# Designing a minibinder for an arginine-rich site

How can a small helical protein grip a surface where long, charged arginines border a shallow nonpolar patch? Arginine offers both a charge to pair with and a side chain to lie against, while alanine and valine call for close hydrophobic fit. The target posing this problem is a mycothiol-dependent maleylpyruvate isomerase metal-binding domain-containing protein. All structures and effects on binding described here come from a prediction model, not from laboratory measurement.

Target sequence: MDYVRFQHLFQAEGLRLGQAAVTDMDAPVPSCPGWTVADVVRHSVLMYTDATGQLRSDGRPEGRPQPGDPNGKGDLLDTYTRAHAALVAEMARRDPCDPVEADLPETAAPEVLESDGPGPGTAGFLVRRMAREAAVHRADIEMAVGTPGPLDAQQALDGIDEVLGVLLPAHYDGGARDGASGRTIGVHSNRHHWRLTMRRGGVSISREPGFSDAAVTGEPAELLLYLWGRRPGTVVSRTGDRTVLAAFRRRLAASMV

Starting binder: MLKEKASKEEKSKLIKILNFLGDDEREESIKDLVEKGFITKEDVENFPGIKEEVKKQFKEILK

Modelled complex:
Amino acid sequence: MDYVRFQHLFQAEGLRLGQAAVTDMDAPVPSCPGWTVADVVRHSVLMYTDATGQLRSDGRPEGRPQPGDPNGKGDLLDTYTRAHAALVAEMARRDPCDPVEADLPETAAPEVLESDGPGPGTAGFLVRRMAREAAVHRADIEMAVGTPGPLDAQQALDGIDEVLGVLLPAHYDGGARDGASGRTIGVHSNRHHWRLTMRRGGVSISREPGFSDAAVTGEPAELLLYLWGRRPGTVVSRTGDRTVLAAFRRRLAASMV
Amino acid sequence: MLKEKASKEEKSKLIKILNFLGDDEREESIKDLVEKGFITKEDVENFPGIKEEVKKQFKEILK
């Protein structure tokens, strides 16, 4: 997917997020324990404001805007709408290769990434991440208020590639304690394949079908949300070595906690 | 050295991971981590903010 498509997906998913939030700001969000819909909206405001600052500052934090104090529901929706619109507008002014502050853990080297997507430290990398963040949190809110809607299959496939090729390898701790070193897991959705070889401190990804010690297969949207811990394992097919599956799930969870 | 004790920081992260995992997927990870000696019942019981379901599953596995 290209920059313009990520930009349009962020715009659309952010609008859906705000529309769903109107239903019940006080509803608990099961996928984010301890949070209400309002908490997810506040989190999104901070995330969008930080991203706008990164795009404007050319990687320097001096130009980052400060959000208002969103204590009221009416004020919160207005603040959200402004933060969303500001980020959409800033994305439209930028080129995919524009430098931004890198969004990797301090210990992560860029060369450990296994994604075909935009490189870290670029506007393209940031916008891809923002589109996925908006989609996952939009799903969080829609599930919380009882109106779950569809997630675009191509967006879900890109999100799977990002989780496996960016998020997972960026969580590099150098440890071999999980017993997964040298083991393989296949992640499959229709004709799309991510066959991971788990290394002591990273992953290698083959996008061809083939053998793996364990596998997870599902429809694109269900598989993405399962990988993000938003859907139970019953929404996907899990096969093969259960110890390898468990180690893979722990590596994913480690990237998110 | 057949197994090596996890540091306090490593244990804290492992417990947060167990707290994050879905109830239907946590059991295999608890079994694996206990078998490897990385985490104990006492580590889980003394950790602030851990889900009661995680404590319960840990007790059942260690019977």

At the start, the binder's first helix lays K13, K16, I17 and F20 over the patch around target A253, A254 and V257. Its second helix presents E25, E28 and D32 to target arginines. Each mutant is made from, and compared with, the incumbent: the best design so far.

## 1. E25W

Q: What happens when tryptophan replaces a glutamate in the second helix?

A: E25W is computed to be strongly unfavorable. Binder E25 hydrogen-bonds to target Y226 and forms salt bridges with R238 and R249. A bulky, neutral indole cannot replace that charge pairing, which may be why the mutant has no reliable docking position.

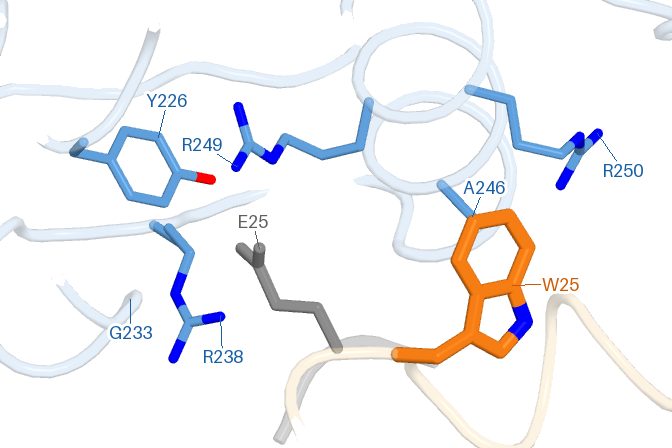
E25W laid onto the incumbent's pose near target Y226, R238 and R249, with the old side chain gray, the new one orange and target residues blue. In every panel, a dashed line is a polar contact in that particular model; the description keeps to bonds found in a majority of the models.

## 2. E25F

Q: How does phenylalanine fare there?

A: E25F is far inferior by the score. The ring finds no lasting partner, and the binder shifts, taking its I17 off target A253 and A254. The glutamate seems to help position the whole binder.

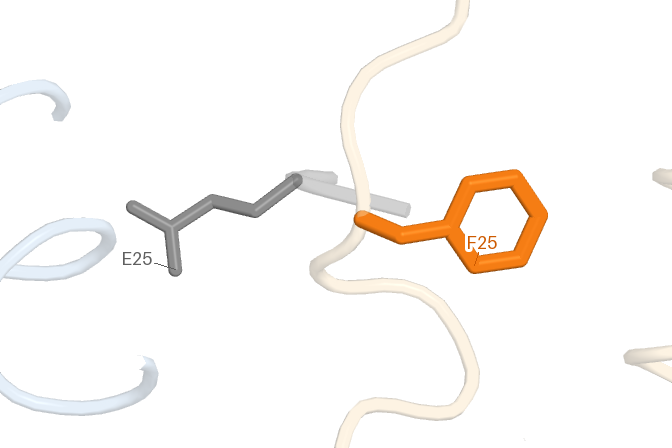
E25F, with the old binder laid onto the new pose and no target residue near enough to draw.

## 3. K13H

Q: What does histidine do in place of a first-helix lysine?

A: K13H is essentially neutral and is not kept. Both side chains rest against target A254, suggesting that this contact does not require lysine.

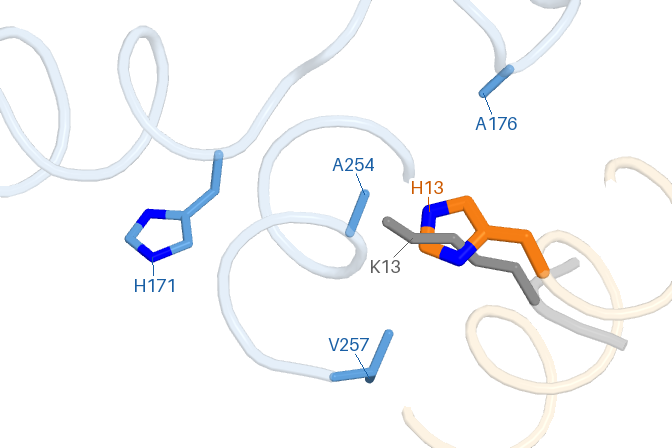
K13H beside target H171, A176, A254 and V257.

## 4. E4W+K13E+E28K

Q: What follows from a loop tryptophan and two charge reversals?

A: E4W+K13E+E28K is computed to be highly unfavorable, with no dependable pose. In the incumbent, binder E4 only grazes target R177, K13 meets target A254, and E28 pairs with target R242. Lysine at 28 could repel that arginine, but the three effects cannot be separated.

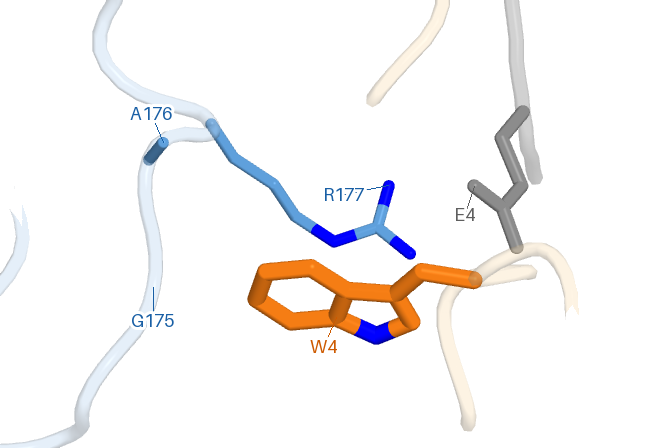
E4W laid onto the incumbent's pose near target G175, A176 and R177.

## 5. L21V

Q: What if the leucine between the first two helices becomes valine?

A: L21V is much inferior by the score. Binder L21 lies against target R249, whereas the mutant cannot be placed with confidence. The shorter, beta-branched valine may fail to reach the arginine or may distort the loop.

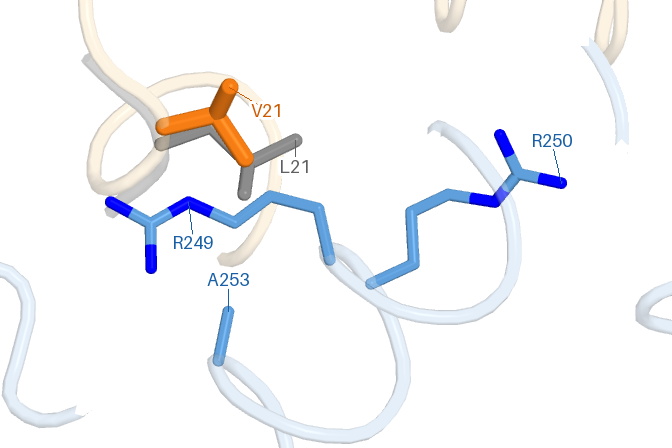
L21V beside target R249, R250 and A253.

## 6. F38Y

Q: What comes of adding a hydroxyl to a loop phenylalanine?

A: F38Y is computed to be favorable and becomes the incumbent. Binder F38 touches target R177, yet Y38 has no steady partner, so local contacts do not explain the gain. The pose shifts: binder N19 reaches target P30 and P33, and binder F20 reaches L252, while binder S29 loses its hydrogen bond to R250.

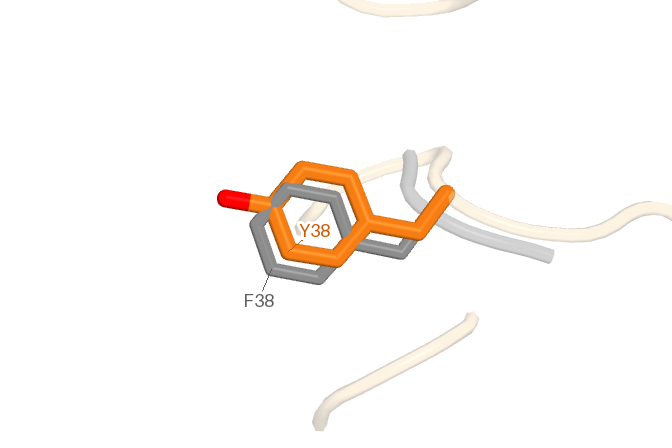
F38Y, with the old binder laid onto the new pose and no target residue within drawing range.

## 7. E25L

Q: How does leucine at 25 suit the new incumbent?

A: By the score, E25L is far inferior. Leucine keeps none of the links to target Y226, R238 and R249. In the shifted pose binder D24 pairs with R249, apparently an inadequate substitute.

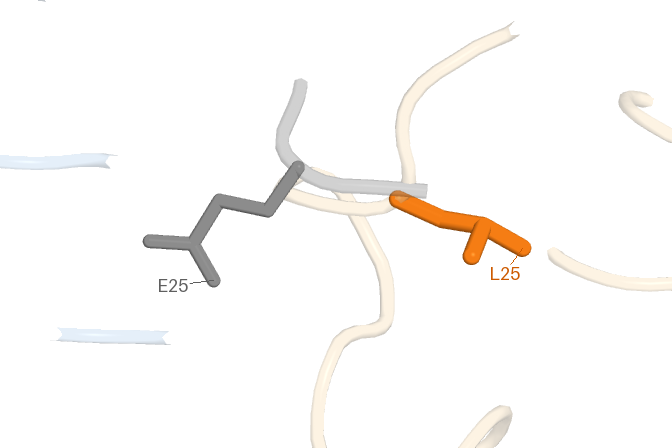
E25L, with the old binder laid onto the new pose and no target residue close enough to show.

## 8. K16L+N19M+D24Q

Q: What if three interface residues become less polar?

A: K16L+N19M+D24Q is computed to be very unfavorable and yields no trustworthy pose. Beforehand, binder K16 touches target V257, N19 hydrogen-bonds to the backbone of target P30, and D24 pairs with target R238. Losing the polar links is a plausible cause, though no edit is tested alone.

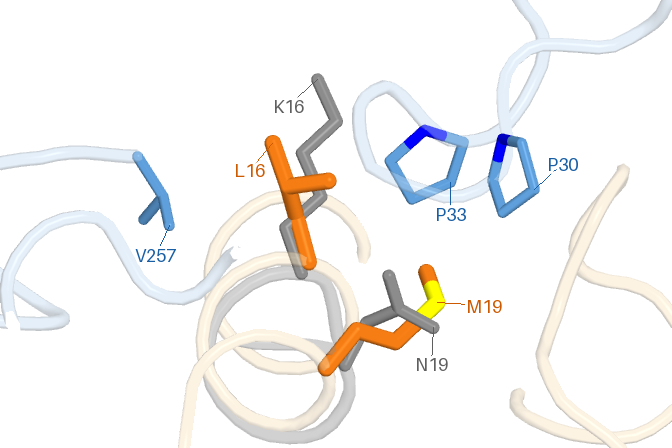
N19M and K16L laid onto the incumbent's pose near target P30, P33 and V257.

## 9. L14R+F20M+E25D

Q: What do two first-helix edits and a shorter acid at 25 produce?

A: L14R+F20M+E25D is greatly inferior by the score. Binder R14, replacing a leucine with no steady contact, hydrogen-bonds to the backbone of target R177 but brings like charges together. Binder F20 spans a patch including target W228, A253 and M256, while M20 meets only V257. Binder D25 retains target R249 but loses Y226 and R238. Any of these changes, or the accompanying shift in pose, could contribute.

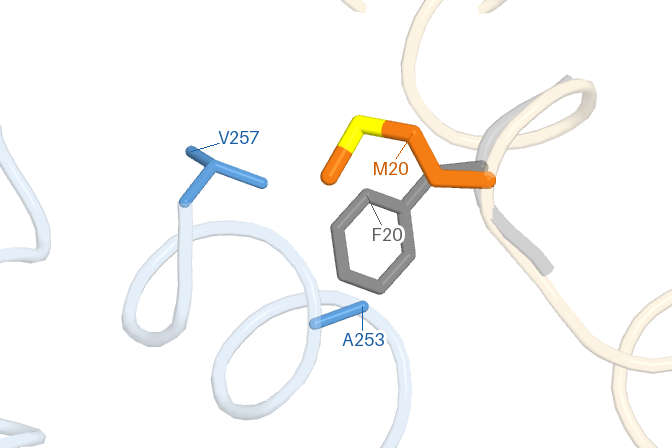
F20M near target A253 and V257, with the old binder laid onto the new pose.

## 10. D32Y+E53F+I61V

Q: What about editing three positions that currently lack steady target contacts?

A: D32Y+E53F+I61V is superior by the score, and all three edits carry forward. On the second helix, Y32 nestles against target D178, G179 and R250 and hydrogen-bonds to the G179 backbone. F53 and V61, on the fourth helix, remain unengaged. The binder shifts, its K5 and E10 gaining target R177 as its N19 lets go of P30 and P33. Tyrosine offers a plausible explanation, but this mutant does not isolate it.

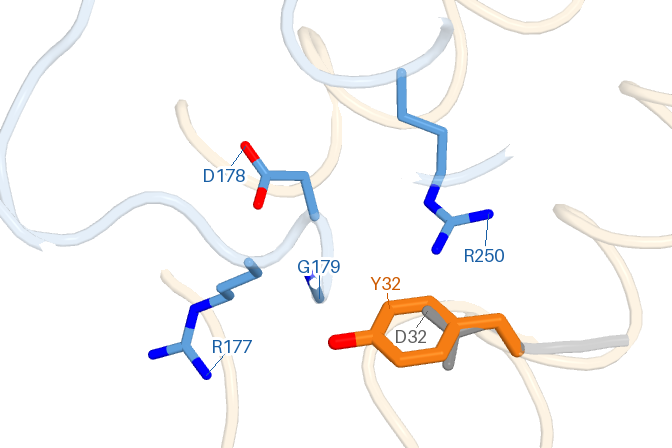
D32Y near target R177, D178, G179 and R250, with the old binder laid onto the new pose.

## 11. Y32E

Q: How does glutamate compare with that tyrosine?

A: Y32E is computed to be strongly unfavorable. E32 forms a salt bridge with target R250 but gives up the ring's packing and its hydrogen bond to G179. This single edit supports the importance of Y32 and suggests that fit outweighs charge pairing here.

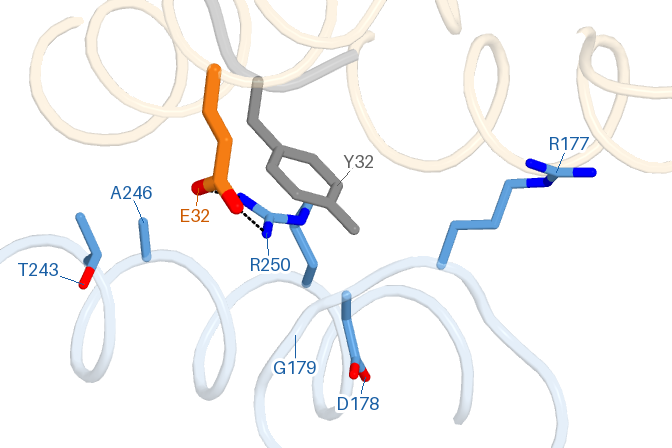
Y32E beside target D178, G179 and R250.

## 12. I17D

Q: What does an acid do at position 17 of the first helix?

A: I17D proves far inferior by the score. Isoleucine contacts target R250, A253, A254 and V257, while aspartate keeps only the alanines. Their methyl groups probably offer little compensation for stripping water from a carboxylate.

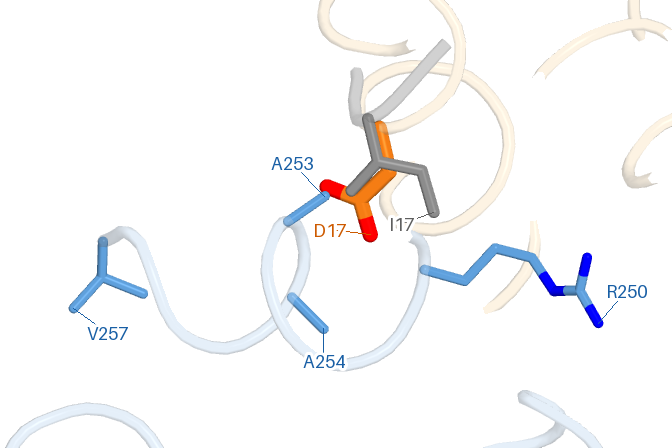
I17D beside target R250, A253, A254 and V257.

## 13. F20Y

Q: What if the ring at 20 gains a hydroxyl?

A: F20Y comes out about level, so F20 stays. In this pose either ring touches target P33 and V257, and the hydroxyl appears to be tolerated without finding a partner.

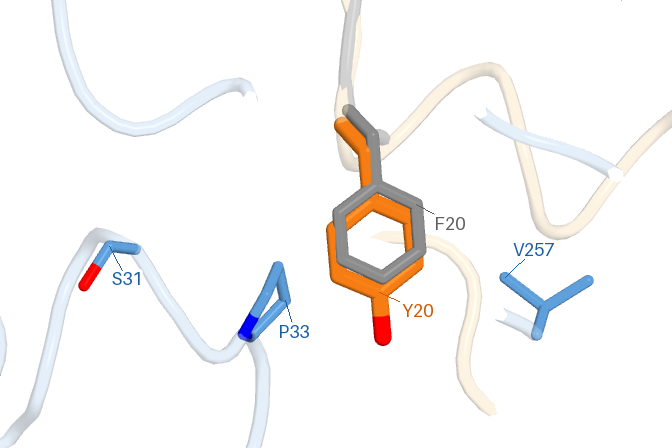
F20Y beside target S31, P33 and V257.

## 14. L21M

Q: How does methionine serve at loop position 21?

A: L21M is computed to be highly unfavorable. Methionine retains target R249 and adds R250, while a hydrogen bond to target R177 is lost at binder K5 and another gained at Y32. These contacts do not explain the large drop. Together with L21V, it suggests that leucine's particular shape matters.

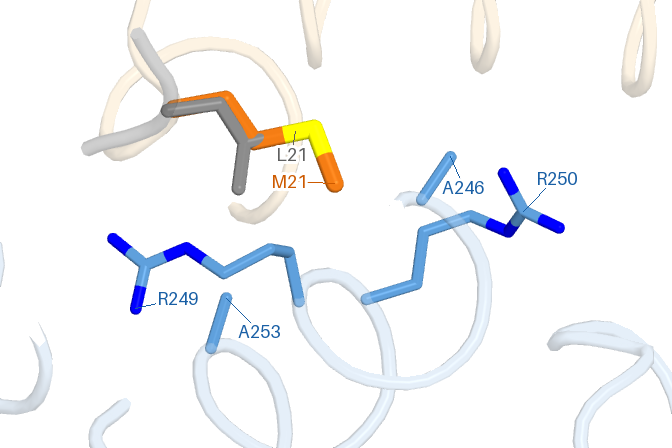
L21M beside target A246, R249, R250 and A253.

## 15. E25L

Q: With Y32 in place, what does leucine at 25 do?

A: E25L is again far inferior by the score, this time without a credible pose. The glutamate's network with target Y226, R238 and R249 still seems necessary despite the newer contacts.

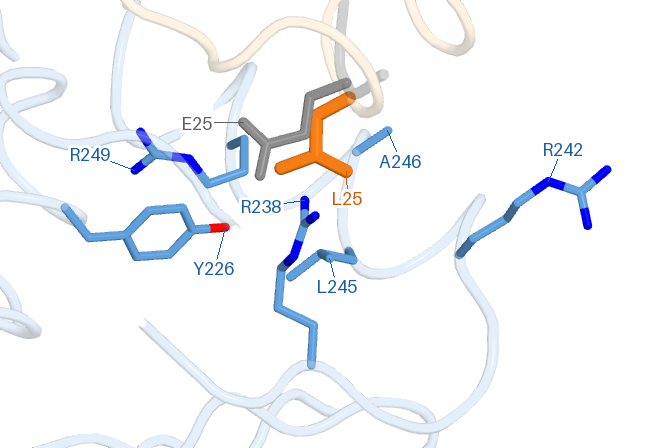
E25L laid onto the incumbent's pose near target Y226, R238 and R249.

## 16. L33Y

Q: What happens with a second tyrosine next to Y32?

A: L33Y is computed to be favorable and becomes the incumbent. Leucine only brushes target R177, whereas tyrosine lies against R250, plausibly because an aromatic face suits arginine's flat, charged tip. Binder F20 also regains target W228, G229 and A253, which may contribute.

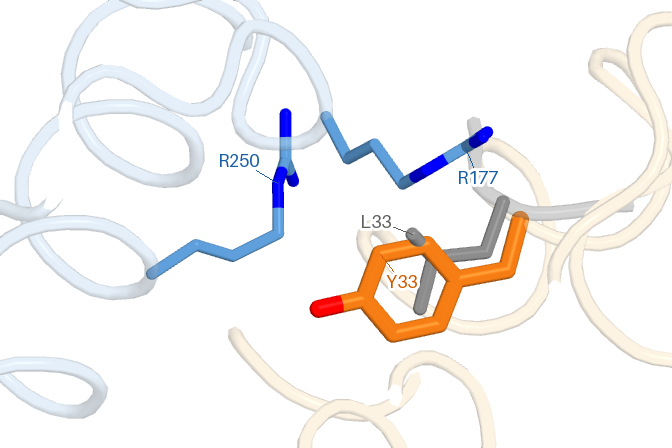
L33Y beside target R177 and R250.

## 17. A6V

Q: What does a larger side chain do in the N-terminal loop?

A: A6V makes no appreciable computed difference and is not retained. Both residues touch target R177, and the extra bulk finds no new partner.

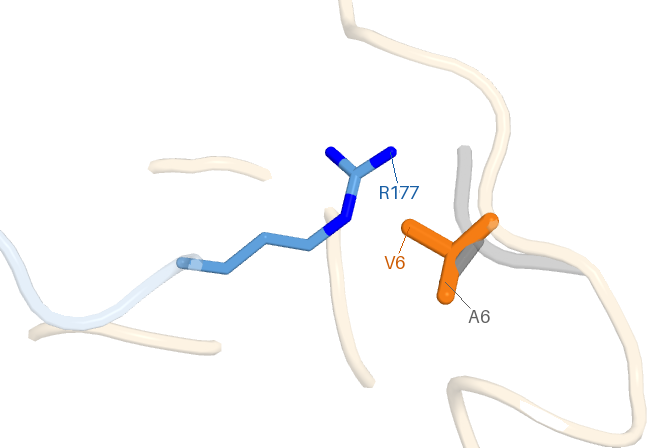
A6V beside target R177.

## The final design

The best design is mutant 16, which carries D32Y+L33Y+F38Y+E53F+I61V. It is far superior to the start by the score, and its interface is predicted with confidence.

Final binder: MLKEKASKEEKSKLIKILNFLGDDEREESIKYYVEKGYITKEDVENFPGIKEFVKKQFKEVLK

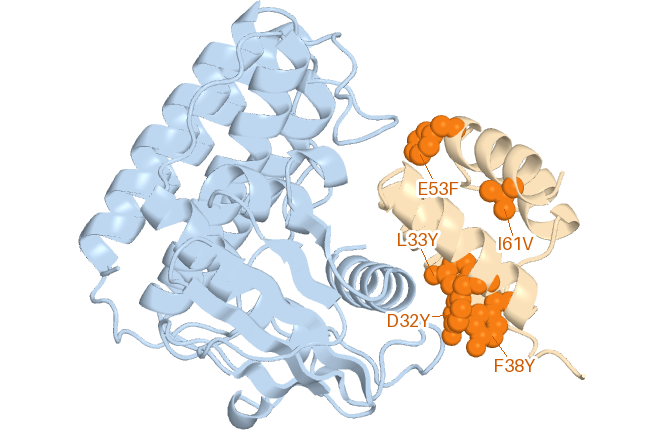
The final complex, with the target pale blue, the binder pale orange and side chains that differ from the start as orange spheres.

## What this target wants

The predictions favor glutamate at binder position 25, where it reaches target Y226, R238 and R249 together, and leucine at 21 against R249. Over the nonpolar patch they favor isoleucine at 17 and accept either phenylalanine or tyrosine at 20. Around target R250 they prefer tyrosines at 32 and 33, the first also hydrogen-bonding to the G179 backbone. Tyrosine is favored at 38 for less clear reasons, and in the final model it joins binder K5, A6, E10 and L14 around target R177. Histidine at 13 and valine at 6 are tolerated without benefit.

The predictions disfavor hydrophobic replacements at 25, valine or methionine at 21, and aspartate at 17. They also warn against answering every arginine with an acid: at 32, a well-seated tyrosine is computed to be far superior to a salt-bridging glutamate.